Side-chain swaps in a nanobody designed against a universal stress protein

The target was a universal stress protein, or possibly one domain of it: MTPYVLTVDAGTQDLRAADHLLLTLAAELALPEGTFGCTHLVRGDRPRVALSFAVESQEVLDAAREWLTAKGYEVTDGAPDEAGRAVLYPGSEALTGTLTIAELLSGSAIDRVTVLGAGSETAAETSVVTRDHIRPQWQNGELVLAVMPAAGGTLVPFEVPAPTPCCADH

The starting binder was a nanobody (VHH) of 117 residues: QLQLVESGGGLVQAGGSLRLSCTASGSTYWMGWFRQGPGKEREFVAHIWVGDGTTYYVDSVKGRFTISRDNAKNTLYLQMNSLKSEDTAVYYCAASDRQWDYDGIHWGKGTRVTVSS

Structure prediction before any mutation:
């Protein structure tokens, strides 16, 4: 369904900077609603965070490649791996405030919510305090959000928003 | 690979106190304590995000247990006061070394706490 993927490597090493760049590029390219935008840890002698965009048409992919190349970005076809951390995905902008697991699953591309380190299933009506920062990860072809227990029987995402301002805020 | 070494477990009378320690061999993003009582599944106790120090406790230990961390020593603590027999368990230290590789939580071998009446 989304076989059209490209990778952008801008040499970023910080997740906050990578998220910012990913969202900026998606907006400048006017990428369509079905786009997945992910970060990927690239290991080796020069560790860094690469970006991927998965789109539903060759025409969108070709236009994005051409625009990004013209701007001087290093662009390659395909994804670096199958374990991307999703920053942009269908329904992602609506995942704010406090939502139940059922609402997260029905309102977005998230396939599964899992409680780290727990041996028990968690009820679909359990509330997740999103902190307006929901970054699920691809695991075995599923988009999975990891959460932890929090106050009052609620859950919070394992990944919390960074408290330190990024360059765009200063 | 990140290594976690717990210590501080033992036998204590109800109402007593113990302090558990866990030393990590490298950088951590998140650390926590879990426990597994006899015949029970592993359950969450408390956790801390290393960057901002934010903590959370399961309701059954809130007010009695305090999680803390010595950043210079890469050491996590669990101060357990007013211990009850239901706190009897093997306590496990858990940690992640980055915010987006979190399906790979690292676990210690555990330290046993026995609370006698």
């Amino acid at each position: 369904m989304t076989p059209y993927v490209l990778t952008v490597d801008a040499g970023t090493q910080d997740l906050r900077a990578a998220d910012h760049l990913l969202l900026t590029l998606a907006a400048e390219l006017a990428l369509p609603e079905g786009t997945f935008g992910c970060t990927h840890l690239v290991r080796g002698d020069r560790p860094r965070v690469a970006l991927s965009f998965a789109v539903e048409s060759q025409e969108v992919l070709d236009a994005a490649r051409e625009w990004l190349t013209a701007k001087g970005y290093e662009v390659t076809d395909g994804a670096p791996d199958e374990a991307g951390r999703a920053v942009l995905y269908p329904g992602s902008e609506a995942l704010t405030g406090t939502l139940t697991i059922a609402e997260l699953l029905s309102g977005s591309a998230i396939d599964r919510v899992t409680v780290l380190g727990a041996g028990s299933e968690t009820a679909a009506e359990t509330s997740v305090v999103t902190r307006d920062h929901i970054r699920p990860q691809w695991q075995n072809g599923e988009l999975v959000l990891a959460v932890m227990p929090a106050a009052g029987g609620t859950l919070v995402p394992f990944e919390v928003p960074a408290p330190t301002p990024c360059c765009a805020d200063h | 690979q990140l290594q976690l070494v717990e210590s501080g477990g033992g036998l204590v009378q109800a109402g007593g106190s113990l302090r558990l320690s866990c030393t990590a061999s490298g950088s951590t993003y998140w650390m926590g304590w879990f426990r597994q009582g006899p015949g029970k599944e592993r359950e969450f106790v408390a956790h801390i995000w290393v960057g901002d120090g934010t903590t959370y406790y399961v309701d059954s230990v809130k007010g009695r247990f305090t999680i803390s961390r010595d950043n210079a020593k890469n050491t996590l603590y669990l101060q357990m006061n007013s211990l009850k027999s239901e706190d009897t368990a093997v306590y496990y230290c858990a940690a992640s070394d980055r915010q987006w590789d979190y399906d790979g939580i690292h676990w210690g071998k555990g330290t046993r706490v026995t609370v006698s009446s």

Residues are numbered sequentially along each chain, without an antibody numbering scheme. Every structure and every judgment about binding here came from computation, and none from experiment.

The site lay mostly on strands and loops. In the starting model, the target's Phe158 was surrounded by the binder's Tyr29, Trp30 and Ser96, with Trp49 hydrogen-bonded to its backbone. The target strand from Met148 to Ala151 met the binder's Trp30, Phe44, His47 and Tyr56, while the target loop carrying Leu116 and Gly117 met Ile105 and Phe34. The binder's Trp100 lay against target residues Leu15, Thr39, His40 and Arg85, and its Asp101 formed a salt bridge with the target's Arg43. Each mutant was compared with the reference, meaning the best design up to that point.

The first mutant, H47L, was predicted to impair binding. The binder's His47 had rested against the target's Met148 and hydrogen-bonded to the backbone of Pro149. Leucine, whose side chain cannot make that bond, met the target's Phe158 instead. The pose shifted, and the binder's Trp30, Phe34 and Trp49 lost their respective contacts with Met148, Gly117 and Val156. The histidine probably helped hold the nanobody in register, and it was retained.

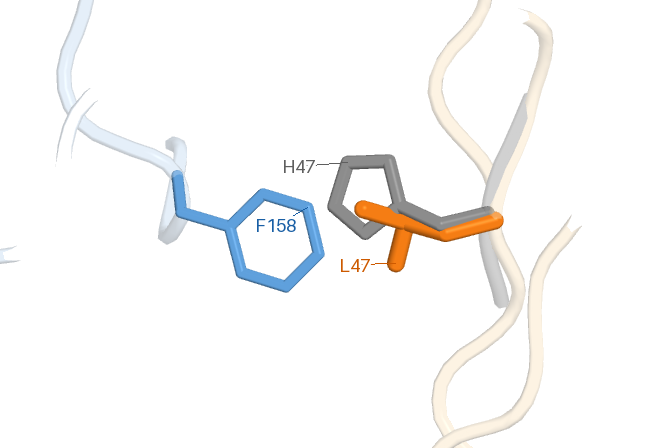
The H47L swap beside the target's Phe158, with the old binder laid onto the new pose, the old side chain in gray, the new one in orange and the target in blue. In every panel, a dashed line is a polar contact in that particular model; the text counts only contacts that most of the models share.

With I105L, the modelled interaction got stronger. Both side chains lay against the target's Leu116, so the contacts did not explain the gain. Leucine branches one carbon farther from the backbone than isoleucine and may simply have fitted this hydrophobic spot better. This mutant became the reference.

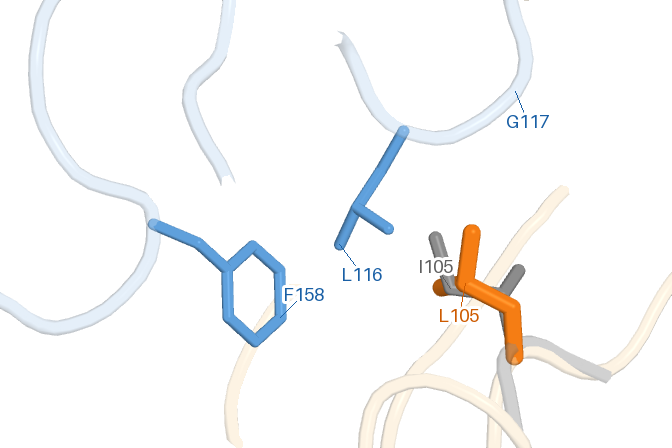
The I105L swap with target residues Leu116, Gly117 and Phe158.

The predicted effect of Y102P was neutral. In the reference, the binder's Tyr102 hydrogen-bonded to the backbone of the target's Arg135 and touched Gln137, Gln139 and Ala146. Proline only grazed the target's Arg43, Ala83 and Gln137. Either the tyrosine's contacts were worth little, or proline's rigidity made up for their loss. The reference did not change.

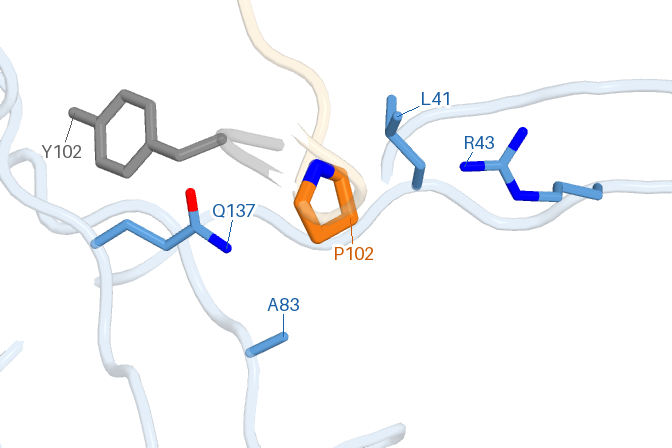
The Y102P swap with target residues Leu41, Arg43, Ala83 and Gln137, the old binder overlaid on the new pose.

W30Y+H47S+D52S+Y102P was computed to be highly favorable. Tyr30 kept the tryptophan's partners on the target, Met148 and Phe158, using a smaller ring. Ser47 gave up the bond to Pro149 and only brushed Met148, position 52 had no lasting target contact before or after, and Pro102 hardly reached Gln137. Elsewhere, the binder's Trp100 gained contact with Gln137 and its Leu105 with Phe158, while Tyr29 lost a hydrogen bond to the Phe158 backbone. The interface may have settled more snugly overall, but this mutant could not show which swap was responsible. All four were carried into the new reference.

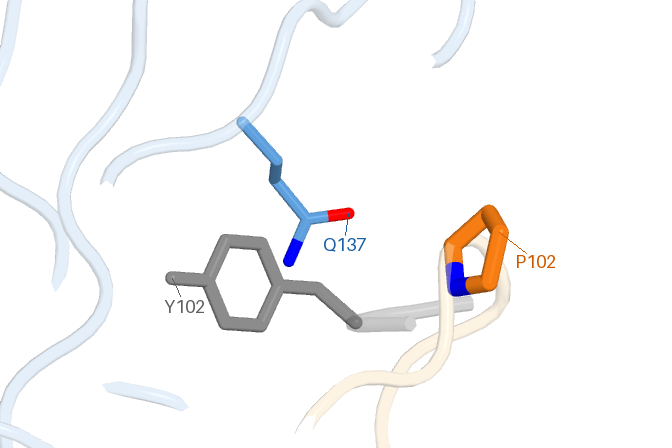
The Y102P swap near the target's Gln137, the old binder overlaid on the new pose.

L105V was expected to hurt badly. The binder's Leu105 had spanned the target's Leu116 and Phe158, and with valine the nanobody could not be placed on the target with confidence. Valine is also hydrophobic, but it is shorter and branches next to the backbone, which suggested that length and shape mattered here. Leu105 stayed.

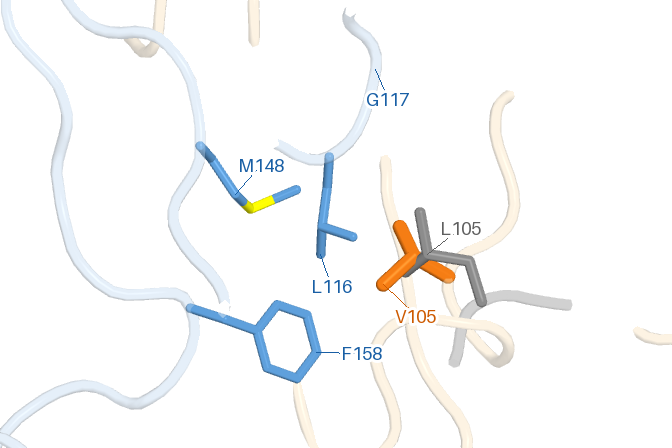
The L105V swap with target residues Leu116, Gly117, Met148 and Phe158.

For Y29N+R98G+D101P+L105V, the predicted effect was strongly negative. In the reference, the binder's Tyr29 lay on the target's Phe158 and bonded to the backbone of Val160. Its Arg98 touched Leu41, close to the like charge of the target's Arg43, and its Asp101 by now only skimmed Gln137. The mutant had no reliable pose. Since L105V had done similar harm alone, the other swaps could not be judged, and none was kept.

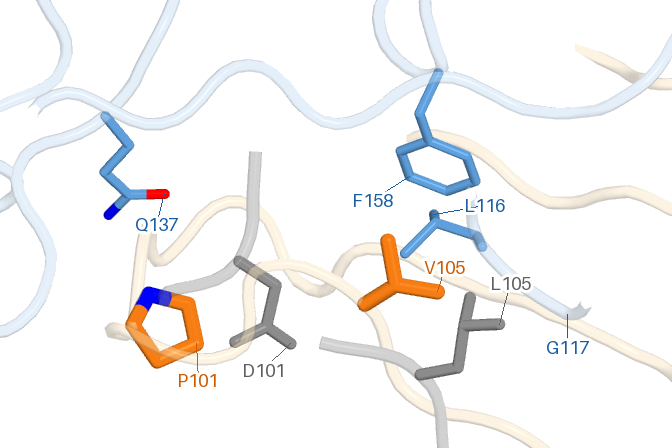
The L105V and D101P swaps with target residues Leu116, Gly117, Gln137 and Phe158.

The modelled interaction got weaker with W49Y+Y56V+R98L+D101H. Tyr49 preserved the tryptophan's bond to the backbone of the target's Phe158 and its packing against Phe158 and Val160, but no longer reached Met148. The binder's Tyr56 had bonded to Arg131 and covered Ala150 and Ala151, whereas valine just brushed Pro149. Leu98 and His101 made only glancing contacts, and the pose moved. Thinner coverage of the Met148 strand was a plausible cause, though no swap was isolated. The reference stood.

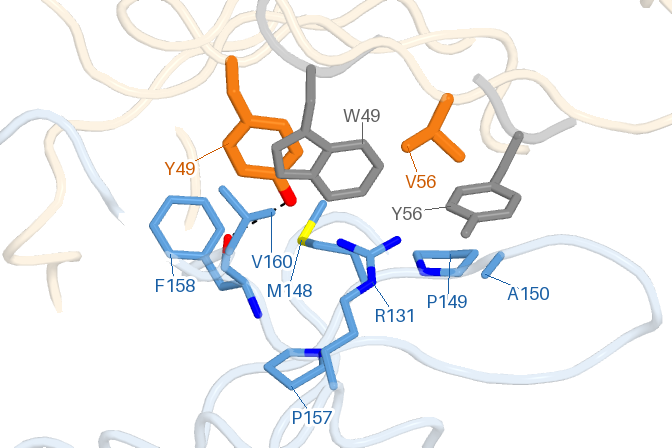
The W49Y and Y56V swaps with target residues including Arg131, Met148, Pro149, Ala150, Phe158 and Val160.

Y30M+Q99R+W100V+L105Y was predicted to impair binding severely, and no trustworthy pose emerged. The binder's Trp100 had lain among the target's Leu15, Thr39, His40, Leu41, Arg85 and Gln137, with a hydrogen bond to Gln137, and valine is far too small to cover such a surface. The mutant also put a long, charged side chain where Gln99 had met the target's Leu15 and Glu159, and it altered Tyr30 and Leu105, both partners of Phe158. Any of these changes could have contributed, and all were dropped.

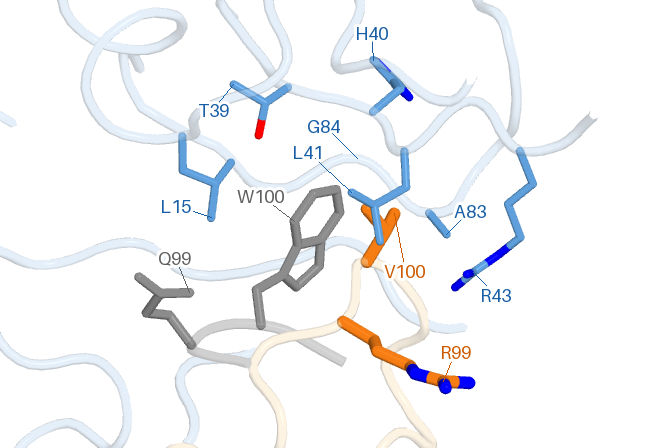
The W100V and Q99R swaps with target residues including Leu15, Thr39, His40, Leu41 and Arg43, the mutant overlaid on the earlier pose.

S52D, a return to the starting residue, was computed to make no real difference. Neither serine nor aspartate held a steady contact with the target, so D52S had probably added little to the earlier four-swap gain. The reference kept Ser52.

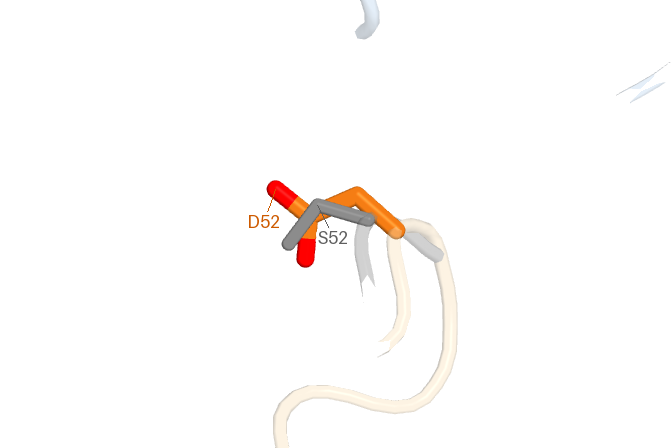
The S52D swap, with no target residue near enough to be drawn.

Y29L+W49L+Q99F+P102H was computed to be very unfavorable. The binder's Tyr29 and Trp49 had each combined ring packing with a hydrogen bond to the target backbone, at Val160 and Phe158 respectively, and a leucine side chain offers neither a ring nor a polar group. Phe99 replaced a polar residue beside the target's Glu159, and His102 replaced a proline that made little contact. Loss of the two aromatics was a reasonable suspect, but with no dependable pose the causes could not be separated. The mutant was set aside.

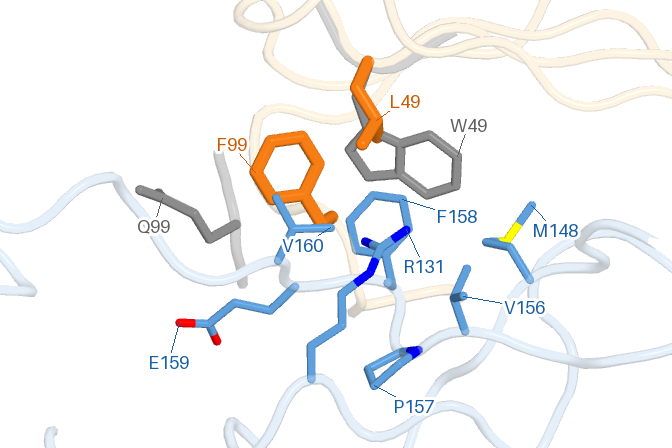
The W49L and Q99F swaps with target residues including Met148, Val156, Phe158, Glu159 and Val160, the mutant overlaid on the earlier pose.

S47H, another return to a starting residue, was predicted to improve binding. Where serine had scarcely reached the target's Met148, histidine lay against both Met148 and Pro149 and restored the hydrogen bond to the Pro149 backbone. Histidine had now outranked both leucine and serine, probably because it both filled the space and supplied that bond. The earlier four-swap gain had apparently come in spite of H47S, a reminder that a favorable combination can hide a costly member. This mutant became the reference.

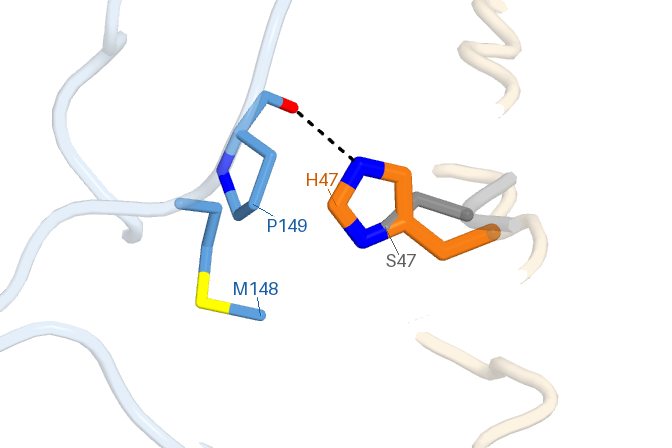
The S47H swap with target residues Met148 and Pro149.

P102L left the modelled interaction about as strong as before. The binder's Pro102 touched the target's Ala83 in this reference. Leucine reached Gln137, Gln139, Val144 and Ala146, and its backbone bonded to Gln139, but the binder's Trp100 lost contact with His40. As with tyrosine at this position, a wider set of contacts brought no predicted advantage. Proline remained.

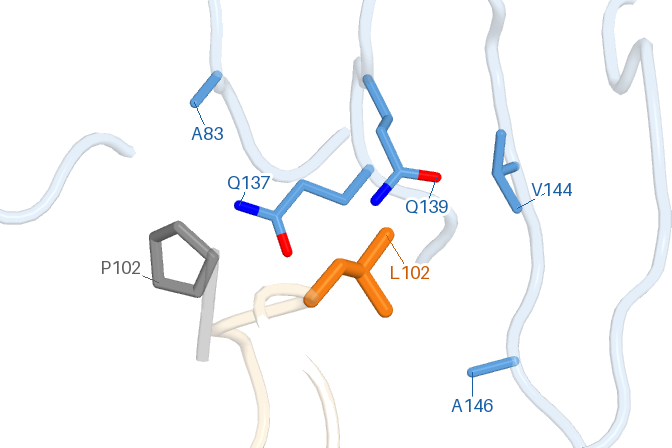
The P102L swap with target residues Ala83, Gln137, Gln139, Val144 and Ala146.

The predicted effect of Y29R was sharply negative. The binder's Tyr29 had packed against the target's Phe158 and bonded to the Val160 backbone, and the arginine mutant found no convincing pose. Although the target's acidic Glu159 was nearby, a flexible, positive side chain seemed unable to stand in for the aromatic ring. Tyr29 was kept.

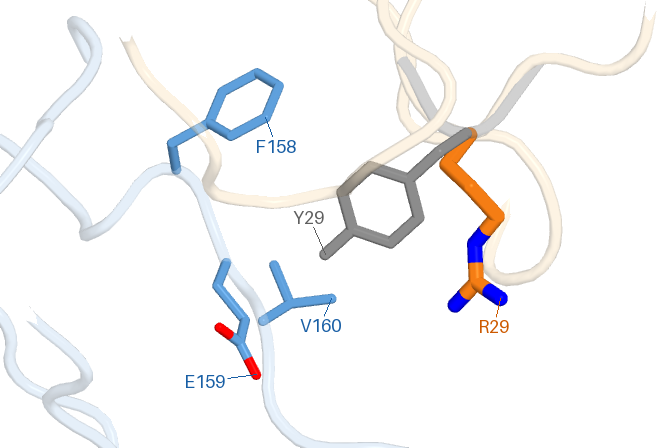
The Y29R swap with target residues Phe158, Glu159 and Val160, the mutant overlaid on the earlier pose.

R98S was expected neither to help nor to hurt. The binder's Arg98 only grazed the target's Leu41 and Phe158 in this reference, and serine grazed Phe158 alone. The binder's Trp100 lost its packing against Gln137 without evident cost. Neither length nor charge seemed important at position 98, and the reference was unchanged.

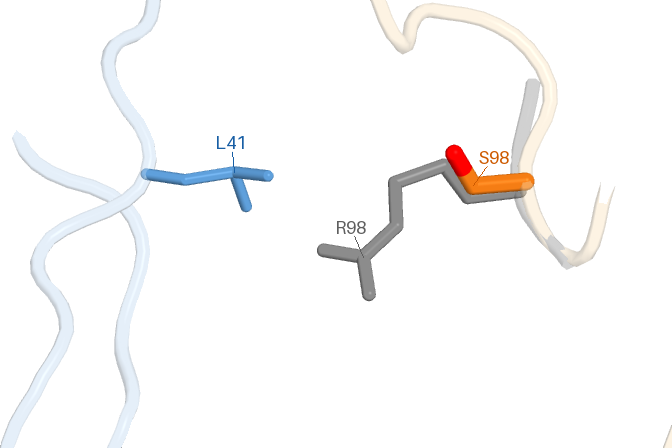
The R98S swap near the target's Leu41.

With Y56F+Q99Y+D103G+L105V, the modelled interaction got much weaker. Locally, little changed: Phe56 kept the target's Ala150 but lost Ala151, Tyr99 still met Leu15 and Glu159, position 103 still had no steady contact, and Val105 touched both Leu116 and Phe158. Elsewhere, the binder's Arg42 and Trp49 lost their hydrogen bonds to the backbones of Gly117 and Phe158, and its Ser96 came away from Phe158. New contacts from the binder's Tyr30 and Phe34 to Leu116, and a bond from the Trp100 backbone to Gln137, did not compensate. Valine could thus reach leucine's partners, though perhaps only at a cost to the surrounding fit. The other swaps may have shared the blame, and none was adopted.

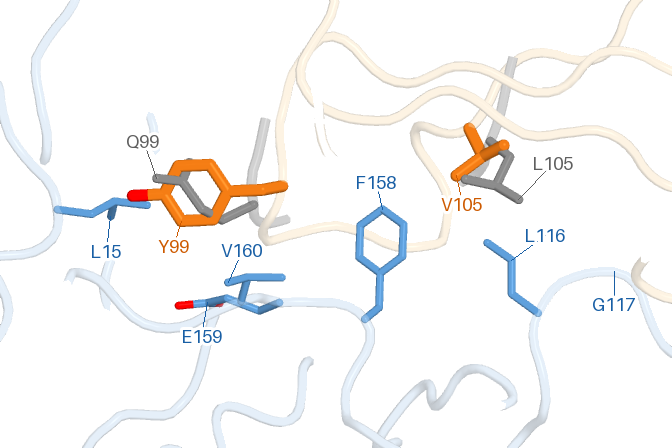
The Q99Y and L105V swaps with target residues Leu15, Leu116, Gly117, Phe158, Glu159 and Val160.

R98F was computed to be neutral. Phenylalanine made only slight contact with the target's Phe158, much as arginine had with Leu41 and Phe158. Charged, small polar and aromatic residues had all ranked alike here, as would be expected at the rim of an interface. Arg98 stayed.

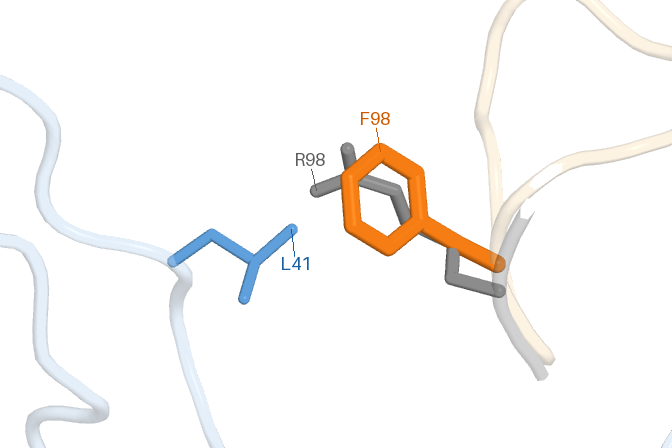
The R98F swap near the target's Leu41.

Y30R was predicted to impair binding greatly. The binder's Tyr30 had rested on the target's Met148 and Phe158, and with arginine there the complex could not be modelled with confidence. Tryptophan and tyrosine had both been accommodated, so the likely problem was trading an aromatic ring for a charge against a hydrophobic patch. The swap was rejected.

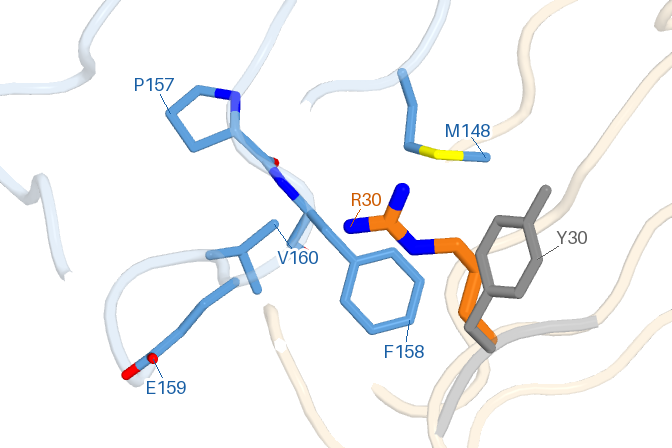
The Y30R swap with target residues Met148, Pro157, Phe158, Glu159 and Val160, the mutant overlaid on the earlier pose.

The best design overall was the reference established by S47H, which differed from the start by W30Y+D52S+Y102P+I105L. Its interface was modelled with confidence, and it was predicted to bind far better than the starting nanobody. Of its four swaps, only I105L was computed to be favorable in isolation. Because changes at positions 52 and 102 were neutral when tested singly, W30Y was the likeliest source of the remaining gain, but it was never tried alone and a joint effect remained possible.

The sequence of this design was: QLQLVESGGGLVQAGGSLRLSCTASGSTYYMGWFRQGPGKEREFVAHIWVGSGTTYYVDSVKGRFTISRDNAKNTLYLQMNSLKSEDTAVYYCAASDRQWDPDGLHWGKGTRVTVSS

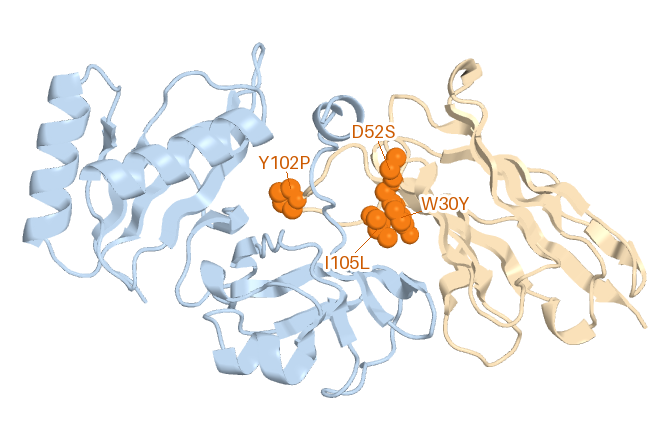
The whole final complex, with the target in pale blue, the binder in pale orange and the side chains that differ from the start as orange spheres.

Taken together, the predictions favored a binder that surrounded the target's Met148 and Phe158 with rings and hydrogen-bonded to the nearby backbone. On the nanobody, that meant tyrosine at positions 29 and 30 and histidine at 47, with leucine at 105 spanning the target's Leu116 and Phe158. They also favored keeping the binder's Trp49, Tyr56, Gln99 and broadly packed Trp100, although these were changed only in combinations. Binder positions 52, 98 and 102 tolerated every single swap tried. The predictions argued against arginine at 29 or 30, leucine or serine at 47, valine at 105 and, less certainly, any shrinking of the large aromatics at 49, 56 and 100.